# Changing an antibody Fv against a DUF2750 protein, step by step

Target, a DUF2750 domain-containing protein from Alteromonadaceae (possibly just one domain of it): MTQTFSDLIAMDAEQRAEYTFTALLSQGQLWGLTQKAVWAMLSAEGDACTPLFPDQQTAQHWSDVHFPGAKARAISLDELQNTLFSQWQPDEVMLMLFPVVREEDAIVVKIDEMQQAIAEEQAR

Starting Fv, heavy and light variable domains: VH: QVQLQQPGAELVKPGASVKLSCKASGYTFTDYLMNWVKQRPGQGLEWIGNVVIVEPVANYNEKFKNKATLTVDTSSSTAYMQLSSLTSDDSAFYYCVRSTTVTVQYWGQGTLVTVSA VL: EIVMTQAAPSVPVTPGESVSISCRSSKSLGSGGYFTVLNWFLQRPGQSPQLLIYRTSKRASGVPDRFSGSGSETAFTLRTSRVEAEDVGVYYCMQGNVFSITFGSGTKLELK

In silico complex, binder last:
């Protein structure tokens, strides 16, 4: 039943985004990157963008290449919905879902889109 | 409305220390960073450092690492900057400035520190 | 270390005139991985700095629409049309992220 690290990073961008969303709902958490207690922010077409990952290993692997000095940090579904989204929304922060080292493509979504997707799944 | 309230002035002697305060209101203090900026009269702006308030953790401009100590008291929503071993070069306006990881916007009115013998 | 250069230390103006103020960075902003912002502040005489433009081109709340910002990579411009007496002061560009903030040297806008 368990997918390996190698299996996960070999997925395409759409598969990685779906896997990450599924992990959030089934495990109740995602992983982000912090450095000196601040969330990692990257540019995506002029917008601030923060990467989110399904587990610590996938976050750490990407961080070691693209954000040396950052540390993977678990984010519960509750913290994401009730604290981080409200802090990030006024700055129009985008969510980059499960980037990988081997390619540049990753799905980037708005917070409103993510909130709506979570609400729809929870209503099922 | 966001407000950052600073005392107007401090008169101090060379070699002493001073602790400047910045009282925040109108928002959730721990959700933001607090920055400090130095401006000598008639001169430009220098960033001293900030505090990520929720931890808390301070980050410093290397130039000020041995001059300034940044702290916060979350129970009173107050940020502090202590300046040590004061010299005439430390005579300046000192501003607190609220930021997020993306946006730097709200400034206090500044405290004028005058170091005189 | 990123150096922010404002080549003009002052610009004399007549009310009603349009003006542009330039700011250049020593490196392309954002090239270090972290999201980096370019902001413009106005410091009127006797006051603390006030945010005018953030993220290169976005006006802060309450800032008149005669102010606009543009630019990319290393070259940035603040423009104000139909200068008014209240626009007198020193304009600073600023770049930074949470770990490092650098200000330009300032450009003073003063009435002739």
């Amino acid at each position: 039943m368990t997918q390996t690290f190698s299996d996960l990073i070999a997925m395409d961008a759409e598969q990685r985004a779906e896997y990450t969303f599924t992990a959030l709902l089934s495990q109740g958490q995602l992983w982000g990157l912090t450095q000196k207690a601040v969330w990692a922010m990257l540019s995506a077409e002029g917008d601030a963008c923060t990467p989110l990952f399904p587990d610590q290993q996938t976050a750490q692997h990407w961080s070691d290449v693209h954000f040396p000095g950052a540390k993977a940090r678990a984010i519960s579904l509750d913290e994401l919905q009730n604290t981080l989204f409200s802090q990030w929304q006024p700055d129009e922060v985008m969510l980059m879902l499960f980037p990988v080292v081997r390619e540049e493509d990753a799905i980037v979504v708005k917070i409103d889109e993510m909130q709506q997707a979570i609400a729809e799944e929870q209503a099922r | 409305q966001v407000q950052l309230q600073q005392p107007g002035a401090e008169l101090v002697k060379p070699g002493a220390s001073v602790k400047l305060s910045c009282k925040a209101s109108g928002y959730t203090f721990t959700d933001y960073l607090m920055n400090w900026v130095k401006q000598r009269p008639g001169q430009g702006l220098e960033w001293i450092g900030n505090v990520v308030i929720v931890e808390p953790v301070a980050n410093y401009n290397e130039k000020f690492k041995n001059k300034a100590t940044l702290t916060v008291d979350t129970s009173s929503s107050t940020a502090y900057m202590q300046l040590s071993s004061l010299t005439s070069d430390d005579s300046a306006f000192y501003y607190c400035v609220r930021s997020t990881t993306v946006t730097v916007q709200y400034w206090g009115q500044g405290t004028l520190v005058t170091v005189s013998a | 270390e990123i150096v922010m250069t404002q080549a003009a230390p002052s610009v004399p103006v007549t009310p009603g005139e349009s003006v542009s103020i330039s700011c250049r960075s020593s490196k392309s902003l954002g090239s270090g991985g972290y999201f980096t912002v370019l902001n413009w502040f106005l410091q009127r005489p006797g006051q603390s700095p006030q945010l005018l433009i953030y993220r290169t081109s976005k006006r802060a709340s309450g800032v008149p629409d005669r102010f606009s910002g543009s630019g990319s990579e290393t070259a940035f411009t603040l423009r104000t049309s139909r200068v008014e007496a209240e626009d007198v002061g020193v304009y600073y560009c600023m770049q930074g992220n949470v770990f490092s903030i650098t200000f330009g040297s300032g450009t003073k806008l003063e009435l002739k």

The site centred on the target's Q35 to M41 loop and the stretch from L42 to A48, flanked by H66 and F67 and by Q87, D91, E92 and V93. The starting light chain met the target around M41 and F67 through CDR-L1, while heavy CDR-H3 reached V38, A48 and D91.

Numbering is sequential along each chain. Antibody residues are labelled heavy or light, and unlabelled residues belong to the target. All structures and binding outcomes here came from computer prediction, with nothing measured in the lab.

## Step 1: heavy T103->I

Heavy T103->I lowered computed binding. In CDR-H3, the threonine had hydrogen-bonded to D91. Isoleucine still touched D91 but had no hydroxyl to offer, so the likely cost was leaving a carboxylate beside a greasy group instead of a polar partner. Light F99 also lost contact with V38. The starting design remained the running best.

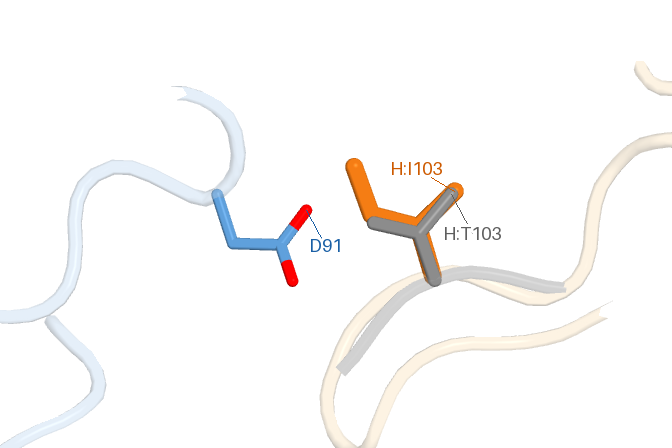
Heavy T103->I beside D91, with the old side chain in gray, the new one in orange and target residues in blue. The close-ups each come from a single predicted structure, whose polar contacts are dashed; the discussion ignores those that don't recur across predictions.

## Step 2: light S31->E/G33->P

With light S31->E/G33->P, computed binding stayed about level. Neither serine nor glutamate at light 31, in CDR-L1, held a steady target contact. Light G33 had only grazed M41, L42 and F67, whereas the proline ring rested against F67. Elsewhere, heavy V52 lost A37 and light F99 lost V38. The separate effects of the two changes could not be read, and neither was kept.

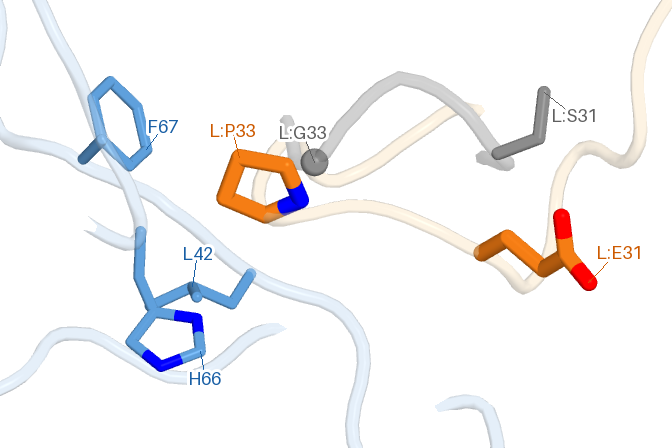
Light S31->E/G33->P, shown with L42, H66 and F67.

## Step 3: heavy T100->N

Computed binding went down with heavy T100->N. This CDR-H3 threonine had both hydrogen-bonded to D91 and nestled against it, and asparagine preserved only the bond. Heavy N59 gained a hydrogen bond to K36, while light F99 lost V38. Threonine's compact, branched shape seemed to matter along with its polarity, and it stayed.

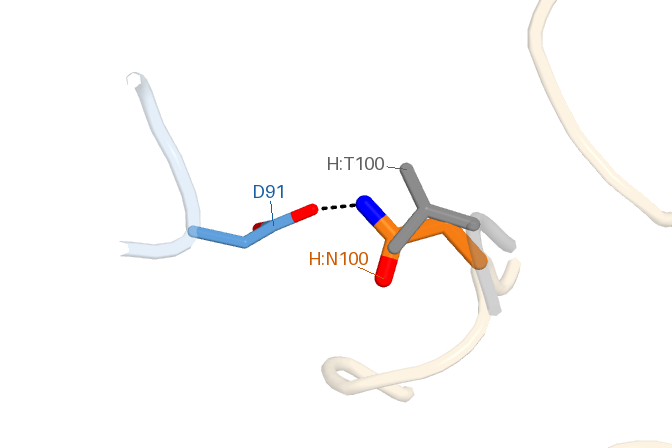
Heavy T100->N next to D91.

## Step 4: heavy E55->F, light F35->V

The pairing of heavy E55->F and light F35->V reduced computed binding. In CDR-H2, phenylalanine touched A37 just as glutamate had. In CDR-L1, valine retained the backbone-to-backbone hydrogen bond with M41 and the contacts with M41 and L42, but fell short of S43, D47 and A48, which the ring had covered.

Light K58 gained a salt bridge to D47, and heavy V52 lost A37. The smaller footprint at light 35 was a plausible cause, though it was not isolated. Both changes were dropped.

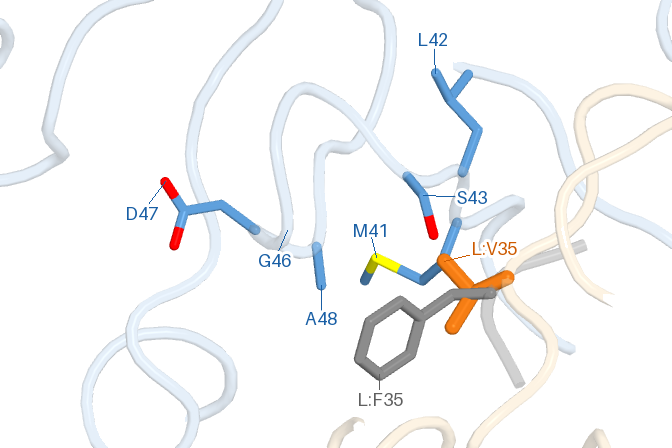
Light F35->V against M41, L42, S43, G46, D47 and A48.

## Step 5: heavy T100->Y, light F35->Y

Heavy T100->Y with light F35->Y sent computed binding sharply down. No reliable bound arrangement emerged, so there were no new contacts to inspect. Tyrosine may have been too bulky where heavy T100 met D91, or the added hydroxyl at light 35 may have fitted poorly along M41 to A48. The pair was discarded.

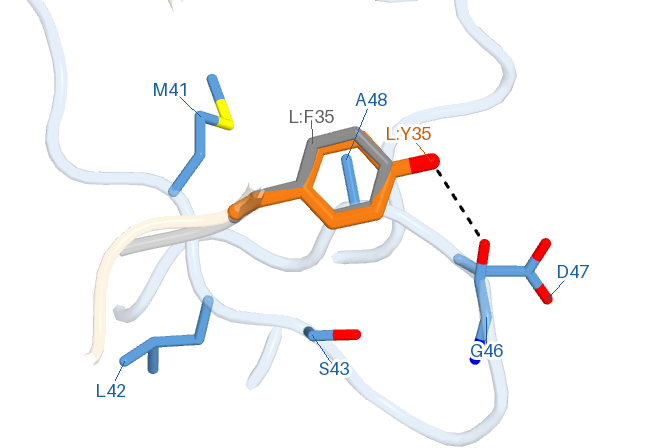
Light F35->Y, drawn with M41, L42, S43, G46, D47 and A48.

## Step 6: heavy V102->D

On its own, heavy V102->D caused a large fall in computed binding. The CDR-H3 valine had lain against A48 and D91, and with aspartate the complex could not be placed with confidence. Repulsion from D91, plus the cost of burying a charge beside A48, was a reasonable explanation. The starting design was still the running best.

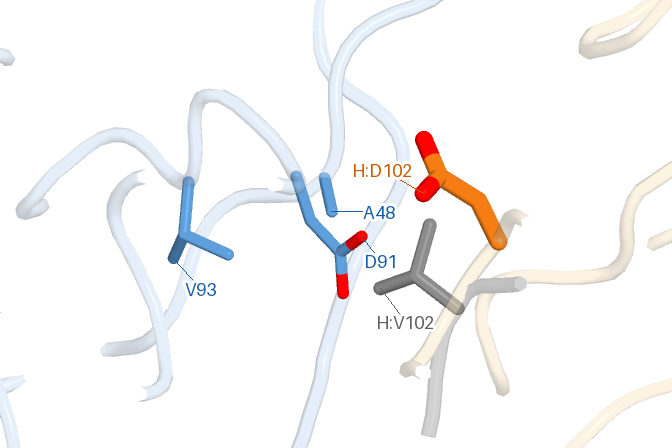
Heavy V102->D near A48, D91 and V93.

## Step 7: heavy T101->V, light Y34->F

Computed binding went up with heavy T101->V and light Y34->F. Each change removed a hydroxyl while roughly preserving shape. Heavy V101 kept threonine's contact with V38 and added M41, both hydrophobic neighbours.

In CDR-L1, tyrosine had hydrogen-bonded to Q35 and touched F67. Phenylalanine gave up that bond but lay across Q35, V38, W39, A40 and F67, apparently settling better into this largely nonpolar patch. The gain belonged to the pair, which became the running best.

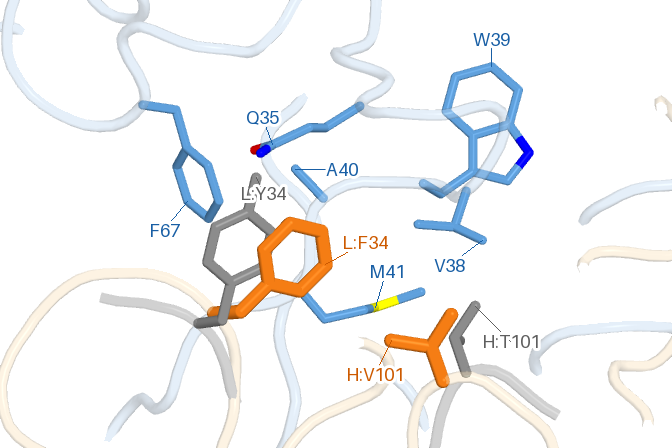
Heavy T101->V and light Y34->F among Q35, V38, W39, A40, M41 and F67.

## Step 8: light F34->W

Light F34->W raised computed binding further. Tryptophan preserved phenylalanine's contacts and restored a hydrogen bond to Q35, presumably through its indole NH. It thus combined broad coverage with a polar link, which probably outweighed heavy V102 losing touch with A48. Light W34 joined heavy V101 in the running best.

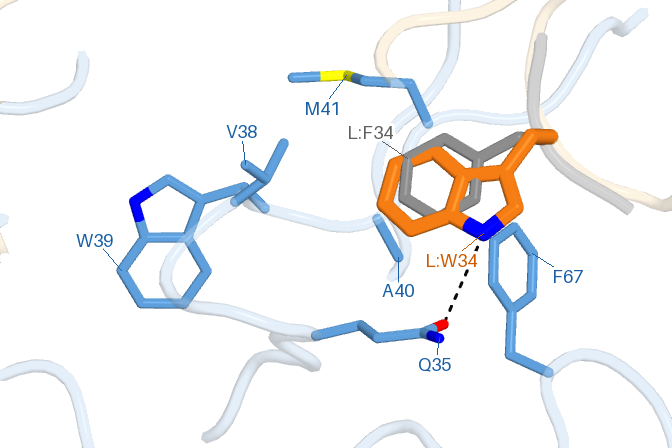
Light F34->W with Q35, V38, W39, A40, M41 and F67.

## Step 9: light G32->D

Light G32->D left computed binding essentially unchanged. Neither residue at this CDR-L1 position engaged the target consistently, so the new charge had no partner there. Light W34 lost its hydrogen bond to Q35 without an evident penalty, a caution against crediting that bond alone for step 8. Glycine was retained.

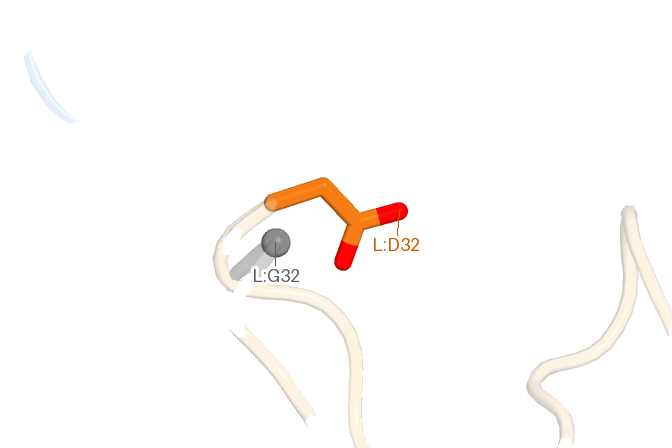
Light G32->D, with no target residue close enough to be drawn.

## Step 10: light K58->R

Computed binding hardly moved with light K58->R. The CDR-L2 lysine had no stable target contact, while arginine formed salt bridges with D47 and E92. Those contacts did not explain the flat result, although exposed ion pairs often gain little over being solvated by water. The change was not carried forward.

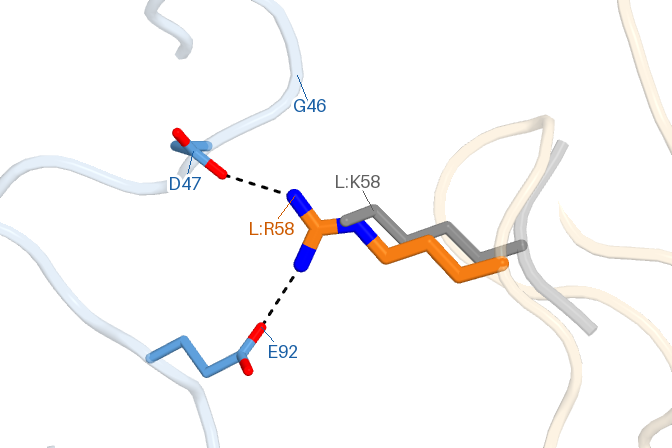
Light K58->R near G46, D47 and E92.

## Step 11: heavy V54->Y, light W34->E

Together, heavy V54->Y and light W34->E drove computed binding steeply down. Glutamate at light 34 touched only F67, giving up the Q35 bond and the coverage of the loop. In CDR-H2, heavy V54 had just brushed A37, whereas tyrosine hydrogen-bonded to E79 and leaned on T83.

Heavy E55 gained a salt bridge to R73 and heavy V57 reached A37, but heavy D31 and N59 lost their bonds to Q87 and K36, and heavy V52 left V38. This suggested a shifted binding position. Trading a large ring for a charge on a nonpolar patch was the likelier problem, though heavy Y54 could have contributed. Neither was kept.

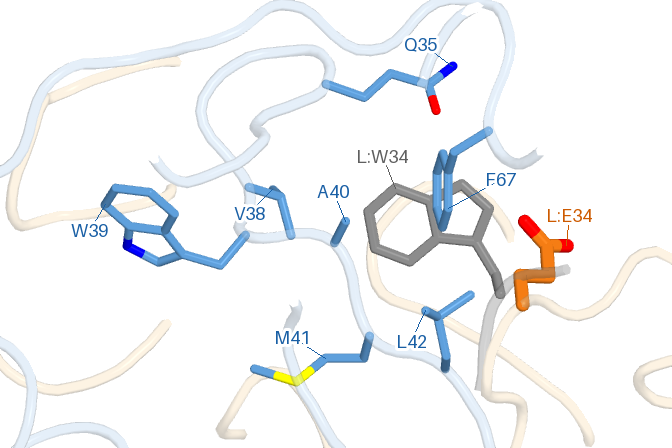
Light W34->E beside Q35, V38, W39, A40, M41, L42 and F67.

## Step 12: light W34->Y

Reverting with light W34->Y produced a large drop in computed binding. Tyrosine still bonded to Q35 and touched F67, but no longer covered V38, W39 and A40. Heavy N59 also lost its bond to K36.

Heavy V101 was still present, so this design differed from that of step 7 only by a hydroxyl at light 34. The comparison pointed to light F34 as a real contributor to that gain, and suggested that covering the loop mattered more than bonding to Q35. Tryptophan stayed.

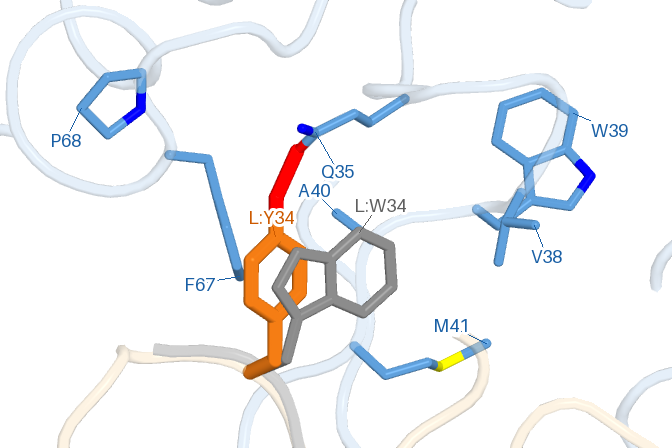
Light W34->Y with Q35, V38, W39, A40, M41, F67 and P68.

## Step 13: light G33->P

Light G33->P, made alone this time, increased computed binding. Proline replaced glycine's glancing contacts with a firmer one against F67, and may also have stiffened CDR-L1 just ahead of light W34 and F35. The contrast with step 2 could have reflected either the absence of light E31 or the presence of light W34 and heavy V101. This became the running best.

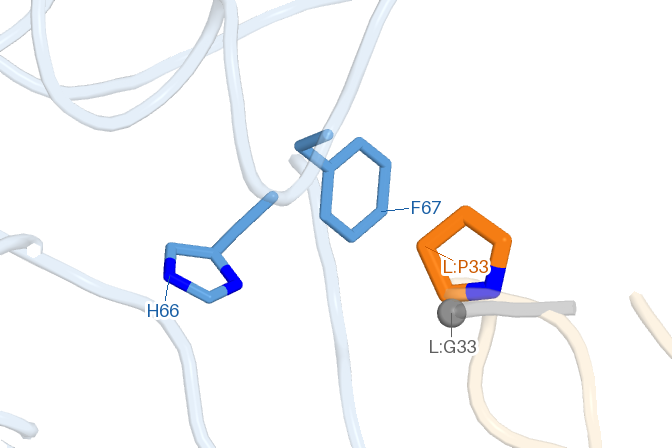
Light G33->P beside H66 and F67.

## Step 14: light F35->H/F99->L

Computed binding declined with light F35->H/F99->L. Histidine kept the backbone bond to M41 and most of phenylalanine's contacts, and it hydrogen-bonded to S43. In CDR-L3, leucine retained K36 and V38 and added Q35.

Elsewhere, heavy D31 lost its Q87 bond, heavy V52 left V38, heavy V57 reached A37, and the bond from heavy N59 moved to the backbone of K36. The local contacts did not explain the decline, though both replacements offered less hydrophobic surface. Both phenylalanines were retained.

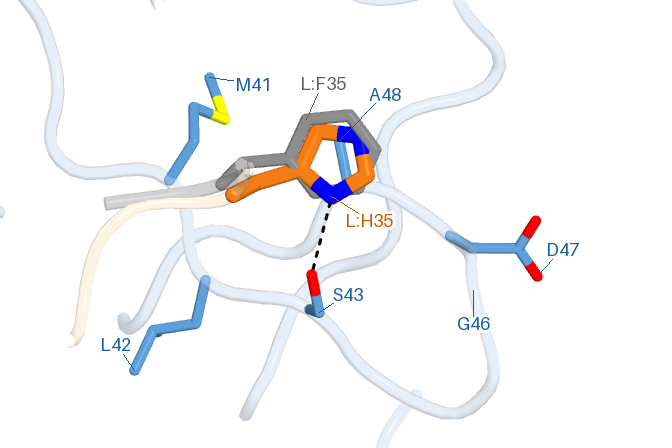
Light F35->H against M41, L42, S43, G46, D47 and A48.

## Step 15: heavy D31->M

Heavy D31->M made no appreciable difference to computed binding. In CDR-H1, methionine still touched Q87 but lacked aspartate's hydrogen bond to it, and heavy T100 lost its close fit against D91. The Q87 bond therefore looked dispensable, or was offset by the new side chain. The running best kept aspartate.

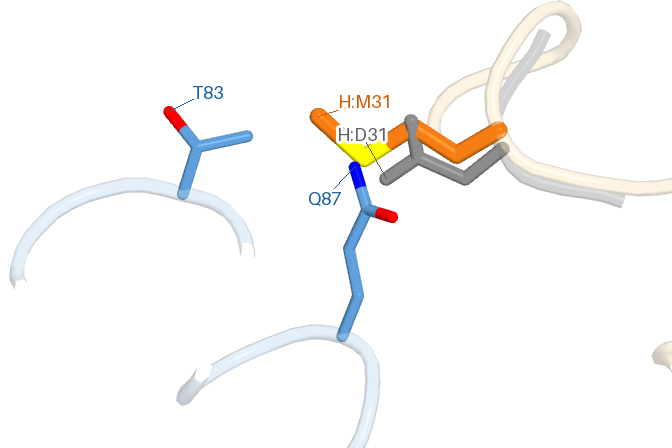
Heavy D31->M near T83 and Q87.

## Step 16: heavy V52->A

After heavy V52->A, computed binding held about steady. The shorter CDR-H2 side chain kept A37 but no longer reached V38. Heavy V57 picked up A37 and light F99 picked up Q35, while heavy N59 lost its K36 bond. Neighbours may have compensated for the missing bulk, and the change was not adopted.

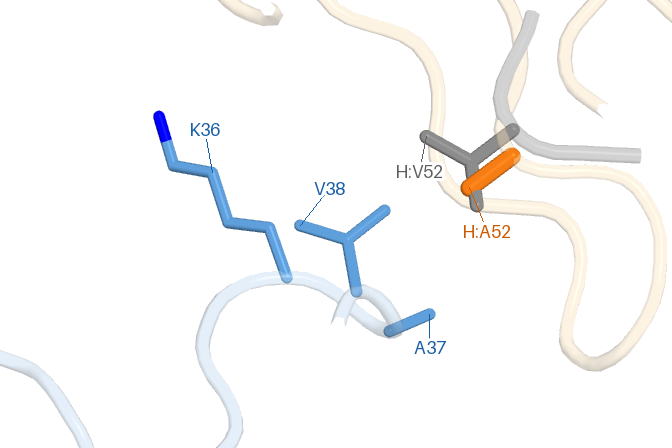
Heavy V52->A with K36, A37 and V38.

## The overall best design

The best design came from step 13 and carried heavy T101->V and light G33->P/Y34->W. Its computed binding was far above that of the start, and its interface was predicted with confidence.

Final Fv: VH: QVQLQQPGAELVKPGASVKLSCKASGYTFTDYLMNWVKQRPGQGLEWIGNVVIVEPVANYNEKFKNKATLTVDTSSSTAYMQLSSLTSDDSAFYYCVRSTVVTVQYWGQGTLVTVSA VL: EIVMTQAAPSVPVTPGESVSISCRSSKSLGSGPWFTVLNWFLQRPGQSPQLLIYRTSKRASGVPDRFSGSGSETAFTLRTSRVEAEDVGVYYCMQGNVFSITFGSGTKLELK

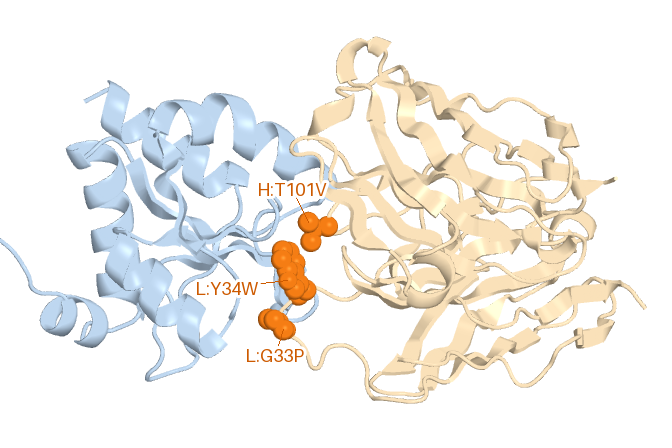
The whole final complex, with the target in pale blue, the antibody in pale orange and the side chains that differ from the start as orange spheres.

## What this target wants from a binder

The predictions favored a broad, mostly nonpolar CDR-L1 surface. Light 34 did best as tryptophan, followed by phenylalanine, spread over Q35, V38, W39, A40 and F67, with proline at light 33 also meeting F67. Phenylalanine at light 35 covered M41, L42, S43, D47 and A48. Its replacements all accompanied lower computed binding, though never as single changes.

In CDR-H3, the predictions favored threonines at heavy 100 and 103 to hydrogen-bond with D91, and a small hydrophobic residue at heavy 102. Valine at heavy 101 suited V38 and M41, but its own benefit was not established. Light R55 paired with D47 and light V98 touched V38, although neither was varied.

The changes to avoid, by these predictions, were an acid at heavy 102, loss of the threonines beside D91, and tyrosine or probably glutamate at light 34. Extra charge at light 32 and extra salt bridges from light 58 brought no computed gain, while heavy 31 and 52 tolerated the substitutions tried.